Mutations in an antibody Fv modelled against a Clostridium DUF4314 protein

The target is a DUF4314 domain-containing protein from Clostridium, and the sequence may be one domain of it.

Target sequence: MGKSMREQVEQARREFPPGTRIRLIRMVPPEPQPVEPGTMGTVRSVDGGANVWVNWDNGRSGIAVIYGVDEFVKIEEEKE

Starting Fv, with the heavy chain (HC) and light chain (LC) each numbered sequentially: VH: QVQLVQSGAEVKKPGASVKVSCKASGYTFTDLLIHWVRQAPGQGLEYMGWILARNGNANYAQKFQGRVTMTRDTSISTVYMEVRRLRSDDTAVYYCATGRIPPAVWGQGTLVTVSS VL: DIVMTQSPSSLSASVGDRVTITCRASQNVDINLHWYQHEPGKAPKLLIYAANNLYGGVTSRFSGSGSGTDFTLTISTLQPEDFATYYCLQGYYFPPTFGGGTKVDIK

Predicted starting complex, target first:
Amino acid sequence: MGKSMREQVEQARREFPPGTRIRLIRMVPPEPQPVEPGTMGTVRSVDGGANVWVNWDNGRSGIAVIYGVDEFVKIEEEKE
Amino acid sequence: QVQLVQSGAEVKKPGASVKVSCKASGYTFTDLLIHWVRQAPGQGLEYMGWILARNGNANYAQKFQGRVTMTRDTSISTVYMEVRRLRSDDTAVYYCATGRIPPAVWGQGTLVTVSS
Amino acid sequence: DIVMTQSPSSLSASVGDRVTITCRASQNVDINLHWYQHEPGKAPKLLIYAANNLYGGVTSRFSGSGSGTDFTLTISTLQPEDFATYYCLQGYYFPPTFGGGTKVDIK
């Protein structure tokens, strides 16, 4: 058996603290109003089901990415 | 369009097991996230857990941990949900559903009756 | 587990009525609150996701509002096909939990 949901949430919160920049690679279907692949956004929060809620750059709200299910990557920023 | 078709109704005795199937079509099966939800007679809906078809990883509500197993067979685009050591209060309509949180596309339901 | 309390548990209404159903979460669920319509003998149908987003293909007579702990589903002009049981679902905490349901009957 893999990690518990509690462990998955804790890991997701460490990897994706609020303010983290991400790029969407792919959302699992079906989603009739998806965020398009390649869209960037800023993490707002990670909930207790390991859903990563995002303020998407295109203004979309109401859709999260699912840790361990959807494909998305951090966008690294070098500088200050 | 994705469609989910479930196996037929079952009648079981307490202590037995039941395995309900859910066949997906109309989409690439290994991309699907499949949820299971049940409704006992006269009761509301109760979430059971999910399975990711790609790798078979599953998460169960704590109430069902240890008694419920979800599996899949990618060769026939089918997920299974098994409840062991059945009790009369496991009598319910069992639904599979696919989508994100929340599930959007649902199977037709499978009535499982547990009676002595 | 998070308790979802729906009000009312049942109501009677006439075609054309405005119907309001509420759902209260025992803890803050942010906007991860969803609404389903369920007719006996049929599969549940998703209406509203993430508090106020209309699911594709669902009539705009349905709307949702709220965040945190208090949420509302509104049917602006009740139609004959809207007589069903309505459930809220929170997905903020695992496991997701449903409210107890609101049965909408014809008056």

Nothing here has been tested in an assay, so all structures and effects on binding are model predictions.

The first candidate, LC D30Q in CDR-L1, is predicted to weaken binding relative to the starting design. LC Asp30 forms a salt bridge with Arg44 on a target strand, whereas the neutral glutamine finds no lasting partner. Neighbouring LC Ile31 also loses contact with target Trp53. The missing charge pair is the likely cause, and the starting design remains the current lead.

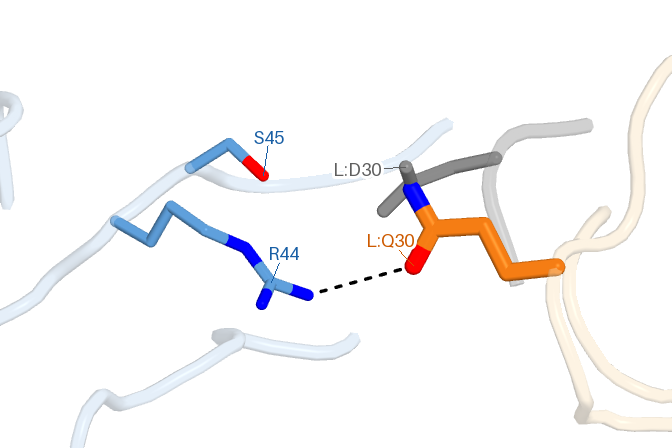
LC D30Q beside target Arg44 and Ser45, with the old side chain in gray, the new one in orange and target residues in blue. Here and below, any dashes link polar atoms that lie close in one sampled model; only those that persist from model to model count as bonds in the text.

LC Y49W, in the framework next to CDR-L2, gives a poorer predicted binder. The tyrosine hydrogen-bonds to target Gln33 and Arg60, while the tryptophan makes neither bond and rests against target Ile63. The larger ring may be too bulky for this part of the interface, and it is not kept.

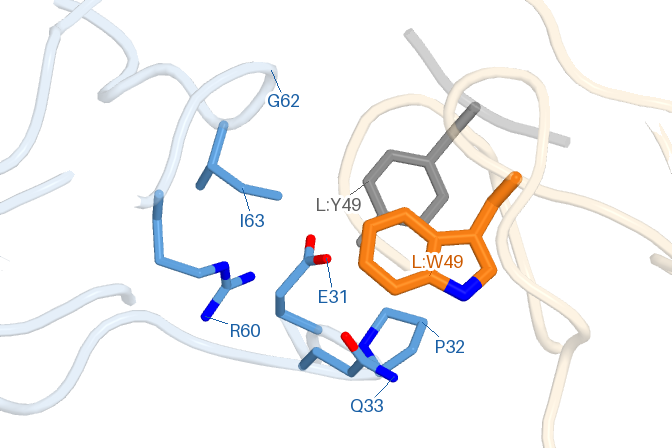
LC Y49W with target Glu31, Pro32, Gln33, Arg60, Gly62 and Ile63.

HC W50R, in CDR-H2, is predicted to strengthen binding. The tryptophan lies against target Val69; the arginine instead touches target Met5 and hydrogen-bonds to the backbone of target Gly49. HC Arg54 gains a bond to the target Gly68 backbone, although CDR-L3 gives up bonds to target Asn51 and Gly49. A long, flexible hydrogen-bond donor seems to reach polar partners that the rigid ring cannot. This candidate becomes the current lead.

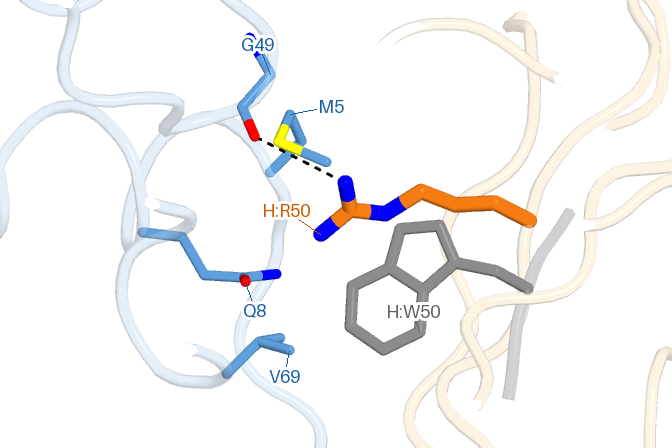
HC W50R with target Met5, Gln8, Gly49 and Val69.

With HC L32Q, in CDR-H1, predicted binding is essentially unchanged. The leucine only grazes target Pro29 and Pro30, and the glutamine only grazes Pro29. So little contact probably leaves little to gain or lose, and the leucine stays.

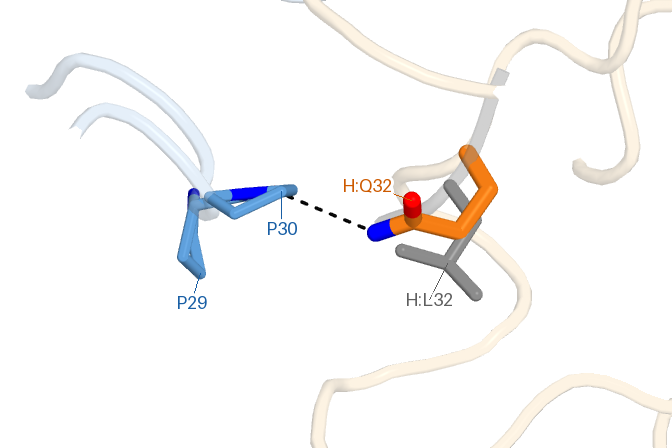
HC L32Q near target Pro29 and Pro30.

Combining HC R50E with LC G91S, in CDR-L3, is predicted to weaken binding. The glutamate cannot donate the arginine's hydrogen bond to the target Gly49 backbone, and it hardly reaches target Met5. LC Ser91, like the glycine it replaces, makes only glancing contact near target Asp47. The charge reversal is a plausible cause, but the two effects cannot be separated, and neither mutation is retained.

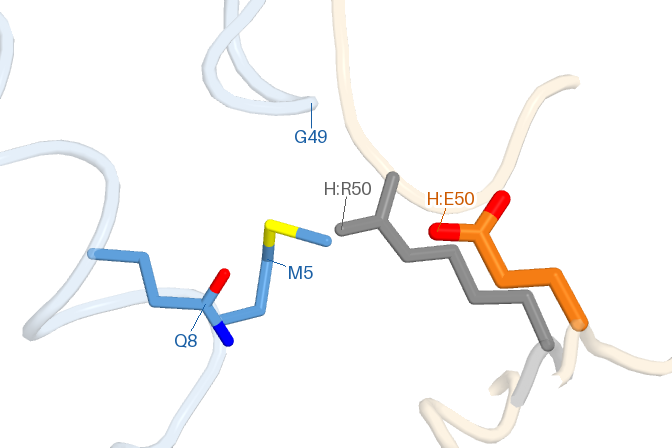
HC R50E with target Met5, Gln8 and Gly49.

HC D31F, in CDR-H1, is a poorer predicted binder than the current lead. The aspartate forms a salt bridge with target Arg26 and touches target Val28. The phenylalanine lies against Arg26 but cannot balance its charge, which suggests that nonpolar contact is an inadequate substitute here.

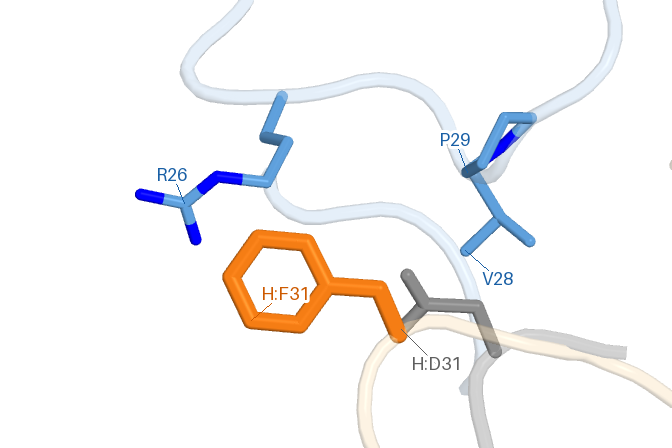
HC D31F with target Arg26, Val28 and Pro29.

Together, LC I31T and LC Y92D are predicted to weaken binding greatly. In CDR-L1, the smaller threonine loses the isoleucine's contact with target Trp53. In CDR-L3, the aspartate preserves the tyrosine's backbone hydrogen bond with target Gly48 but puts a negative charge next to target Asp47. Repulsion and lost hydrophobic contact may both contribute, and the pair is set aside.

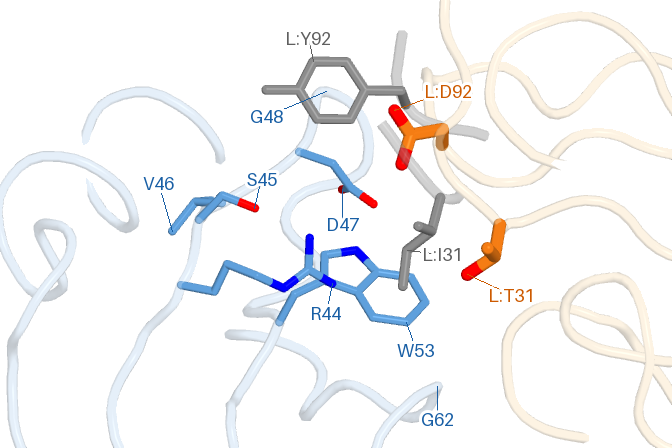
LC Y92D and LC I31T with target Arg44, Ser45, Val46, Asp47, Gly48, Trp53 and Gly62.

LC Y93F, in CDR-L3, makes no appreciable difference to predicted binding. Either ring just brushes target Gly48, so the hydroxyl appears dispensable. The current lead keeps its tyrosine.

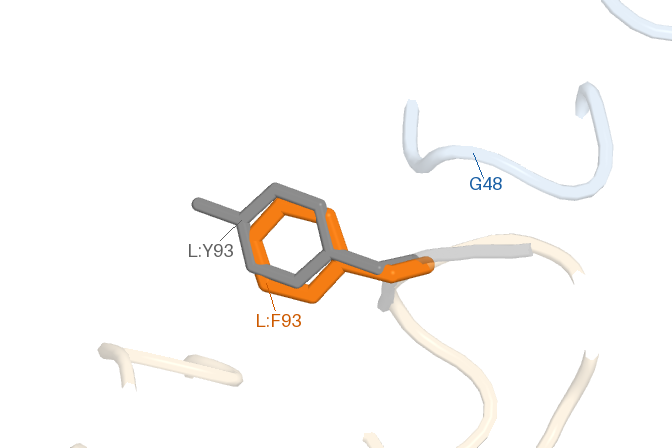
LC Y93F near target Gly48.

HC L33I, in CDR-H1, yields a better predicted binder. In the current lead the leucine has no persistent target contact, whereas the isoleucine nestles against target Pro29, Ile66 and Val69. The two residues are isomers, so the gain probably comes from shape, with the beta-branched chain fitting this hydrophobic patch more closely. HC Leu32 also settles onto target Pro30, and HC Arg50 trades target Met5 and Gly49 for a hydrogen bond to target Gln8. The mutation joins HC W50R in the current lead.

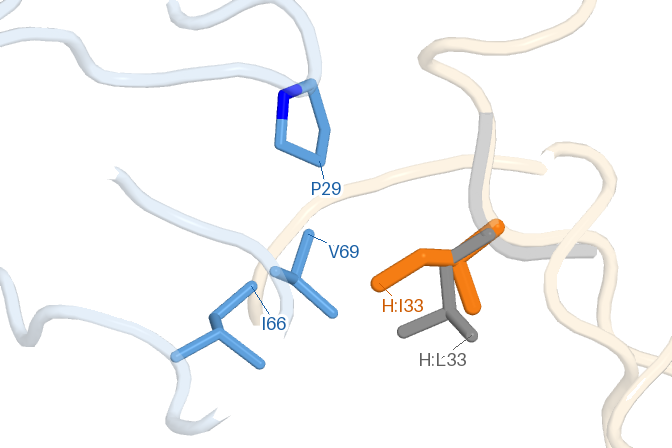
HC L33I with target Pro29, Ile66 and Val69.

HC N57Q, in CDR-H2, leaves predicted binding about where it was. The asparagine touches target Gly2, and the longer glutamine instead hydrogen-bonds to target Gln8. The two interactions appear to be of similar value, and the mutation is not adopted.

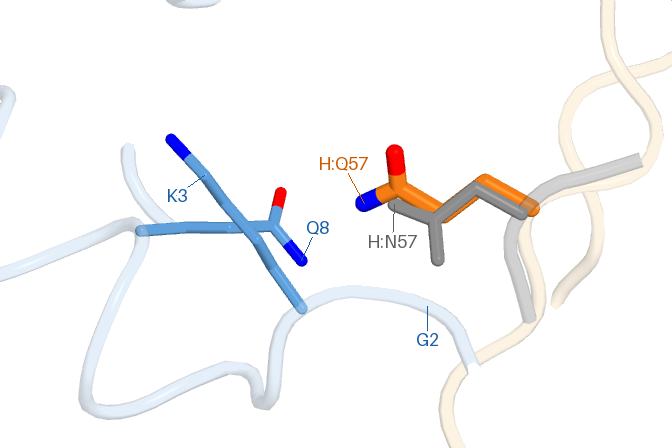
HC N57Q with target Gly2, Lys3 and Gln8.

HC R100I, in CDR-H3, is a far poorer predicted binder. The arginine lies against target Met27, Pro29, Pro30, Glu31 and Ile66, hydrogen-bonds to the backbones of target Pro29 and Ala64, and forms a salt bridge with target Asp70. Of these, the isoleucine retains only contact with Pro29 and Glu31. The site appears to need both the length of arginine and its charged tip.

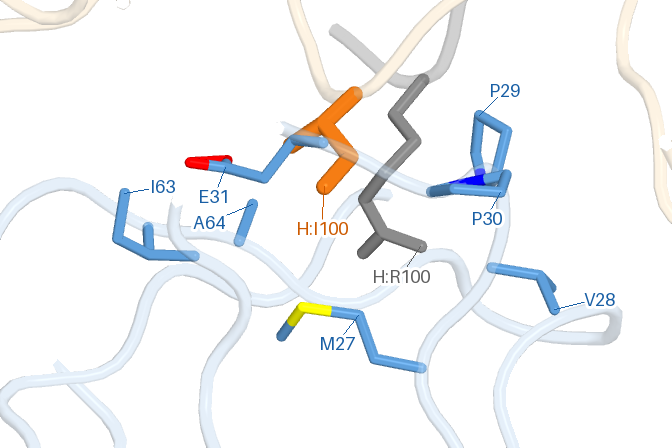
HC R100I with target Met27, Val28, Pro29, Pro30, Glu31, Ile63 and Ala64.

At the next CDR-H3 position, HC I101P has little effect on predicted binding. The isoleucine contacts target Asn51, Trp53 and Ile66, and the proline keeps Asn51 and Ile66 but not Trp53. A new hydrogen bond from LC Asn53 to target Ser61 may offset that loss. The isoleucine is retained.

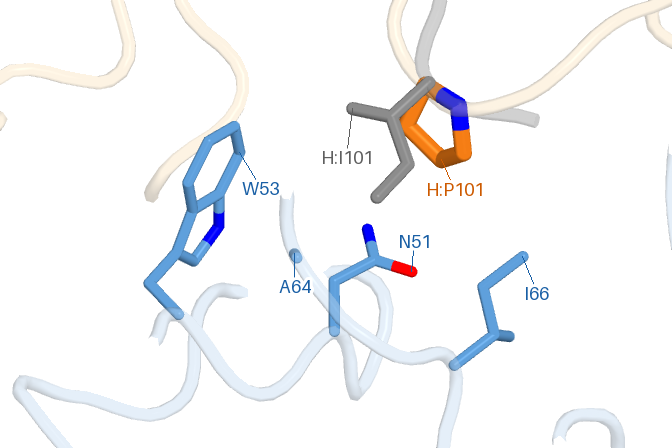
HC I101P with target Asn51, Trp53, Ala64 and Ile66.

The model predicts that HC R50Y weakens binding. The tyrosine rests on target Met5 but does not reproduce the arginine's hydrogen bond to target Gln8, and nearby HC Asn57 and HC Asn59 lose contacts with target Gly2 and Lys3. As with the original tryptophan, an aromatic ring seems less suited to this position than a flexible donor, so the arginine stays.

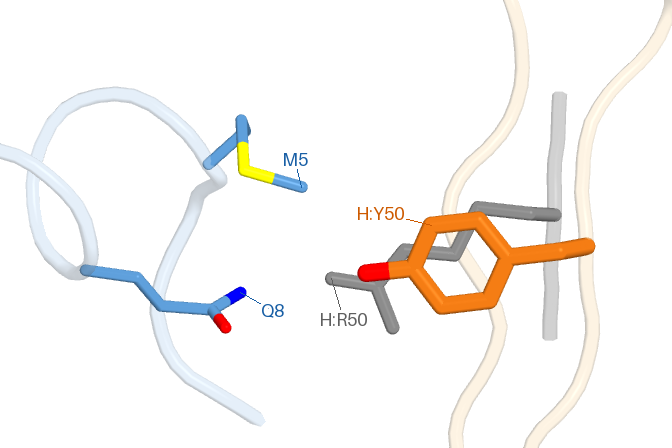
HC R50Y with target Met5 and Gln8.

Pairing LC Y49V with LC Y93F is predicted to strengthen binding. LC Val49 gives up the tyrosine's hydrogen bond to target Arg60 and sits against target Trp53 and Gly62, while LC Phe93 still only skims target Gly48. LC His34 now reaches target Trp53 and LC Asn53 bonds to target Ser61, although LC Ile31 leaves Trp53 and LC Asn32 loses a bond to target Asp47.

Because LC Y93F alone was neutral in an earlier lead, the valine probably accounts for the gain. A smaller side chain may let this face of the LC fit more closely, which would also explain the result with tryptophan. Both mutations enter the current lead.

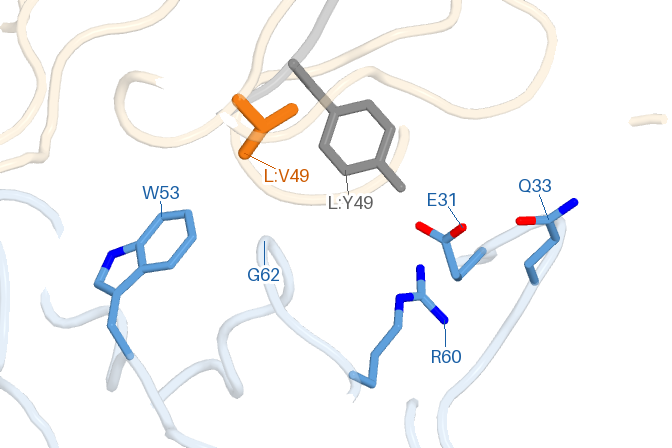
LC Y49V with target Glu31, Gln33, Trp53, Arg60 and Gly62.

HC R100T is predicted to weaken binding sharply. The threonine touches only target Asn51 and Ile66, losing the arginine's salt bridge to target Asp70, its bonds to the target backbone and its contacts along the Met27 to Glu31 loop. Together with the isoleucine result, this suggests that a short, uncharged side chain cannot serve here, whether polar or nonpolar.

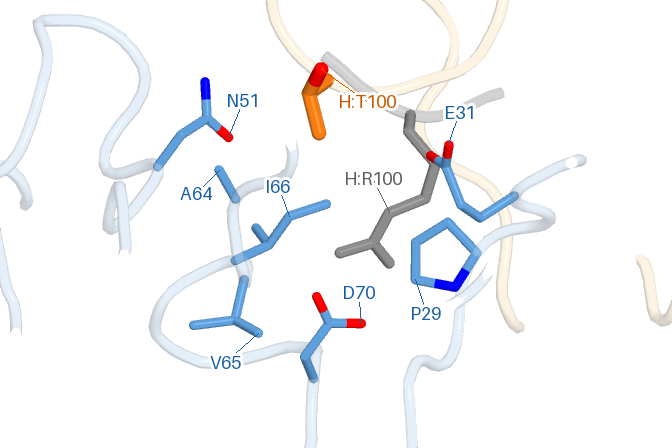
HC R100T with target Pro29, Glu31, Asn51, Ala64, Val65, Ile66 and Asp70.

The candidate carrying LC Y55P and LC G91Y is a poorer predicted binder. In CDR-L2, the proline loses the tyrosine's slight contact with target Pro32. LC Tyr91 leans on target Gly49 but lacks the backbone hydrogen bond that the glycine makes with target Gly48 in the current lead. LC His34 and LC Val49 also lose contact with target Trp53. Either mutation could have shifted the LC, and neither is kept.

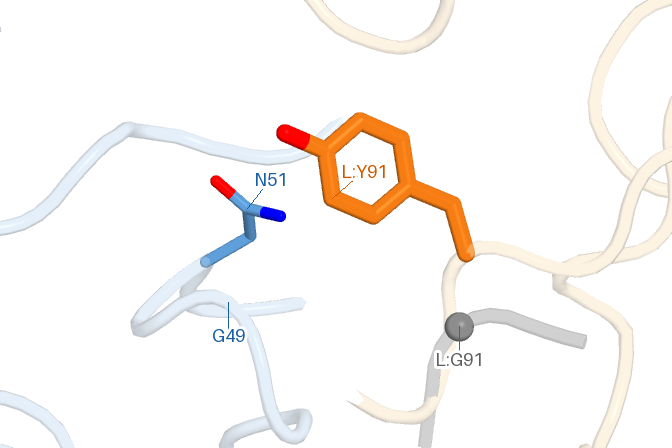
LC G91Y with target Gly49 and Asn51.

For HC D31Y, the prediction is weaker binding. The tyrosine maintains the aspartate's contact with target Val28 but not its salt bridge with target Arg26. Phenylalanine fared similarly, which points to the negative charge as the useful feature, and the aspartate remains.

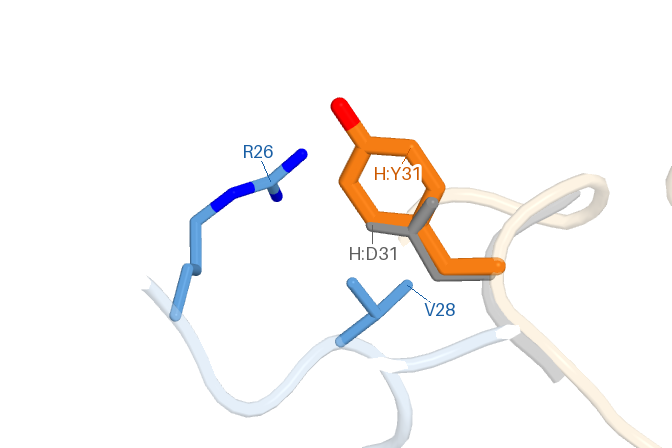
HC D31Y with target Arg26 and Val28.

LC A50F, in CDR-L2, combined with LC G91S gives a much poorer predicted binder. In the current lead, LC Ala50 sits against target Trp53 and LC Gly91 makes its backbone bond with target Gly48. The mutated Fv cannot be placed reliably on the target, so there are no new contacts to explain the result. Crowding by the phenylalanine is conceivable, but neither mutation was tried alone.

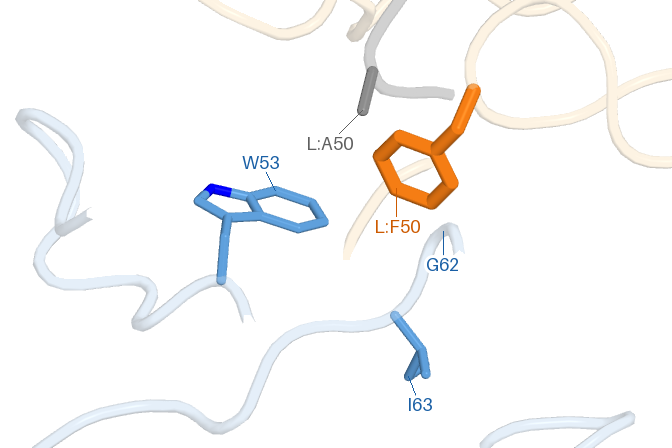
LC A50F with target Trp53, Gly62 and Ile63.

The best design overall carries HC L33I, HC W50R, LC Y49V and LC Y93F. It is a far better predicted binder than the starting design, and its interface is modelled with confidence.

Final sequence: VH: QVQLVQSGAEVKKPGASVKVSCKASGYTFTDLIIHWVRQAPGQGLEYMGRILARNGNANYAQKFQGRVTMTRDTSISTVYMEVRRLRSDDTAVYYCATGRIPPAVWGQGTLVTVSS VL: DIVMTQSPSSLSASVGDRVTITCRASQNVDINLHWYQHEPGKAPKLLIVAANNLYGGVTSRFSGSGSGTDFTLTISTLQPEDFATYYCLQGYFFPPTFGGGTKVDIK

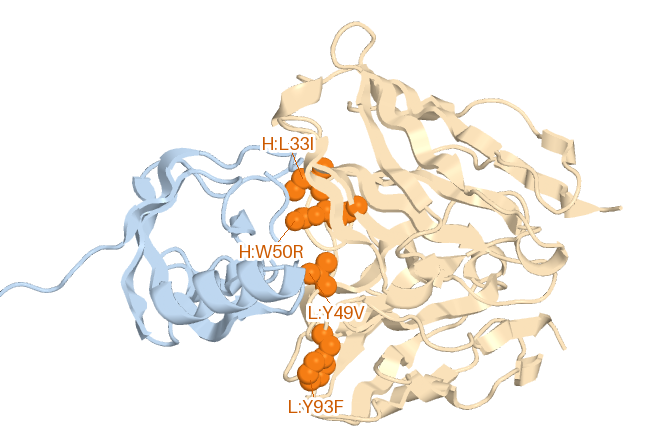
The final complex, with the target in pale blue, the binder in pale orange and the side chains that differ from the start as orange spheres.

Against this target, the predictions favor a binder anchored by HC Arg100, which runs along the Met27 to Glu31 loop of the target and pairs with target Asp70. They also favor acidic side chains at HC position 31 and LC position 30, opposite target Arg26 and Arg44. At HC position 50 they prefer arginine, a flexible donor able to reach target Gln8. The hydrophobic surfaces appear to suit compact side chains: isoleucine at HC position 33 against target Pro29, Ile66 and Val69, and valine at LC position 49, beside LC Ala50, against target Trp53. HC positions 32, 57 and 101 and LC position 93 tolerate the substitutions tried.

The predictions argue against shortening HC Arg100, neutralising either salt-bridging aspartate, or placing a large ring at HC position 50 or LC position 49. With less certainty, because the evidence comes from paired mutations, they also disfavor an acidic residue next to target Asp47, a bulky one at LC position 50, and replacement of LC Gly91, whose backbone meets target Gly48.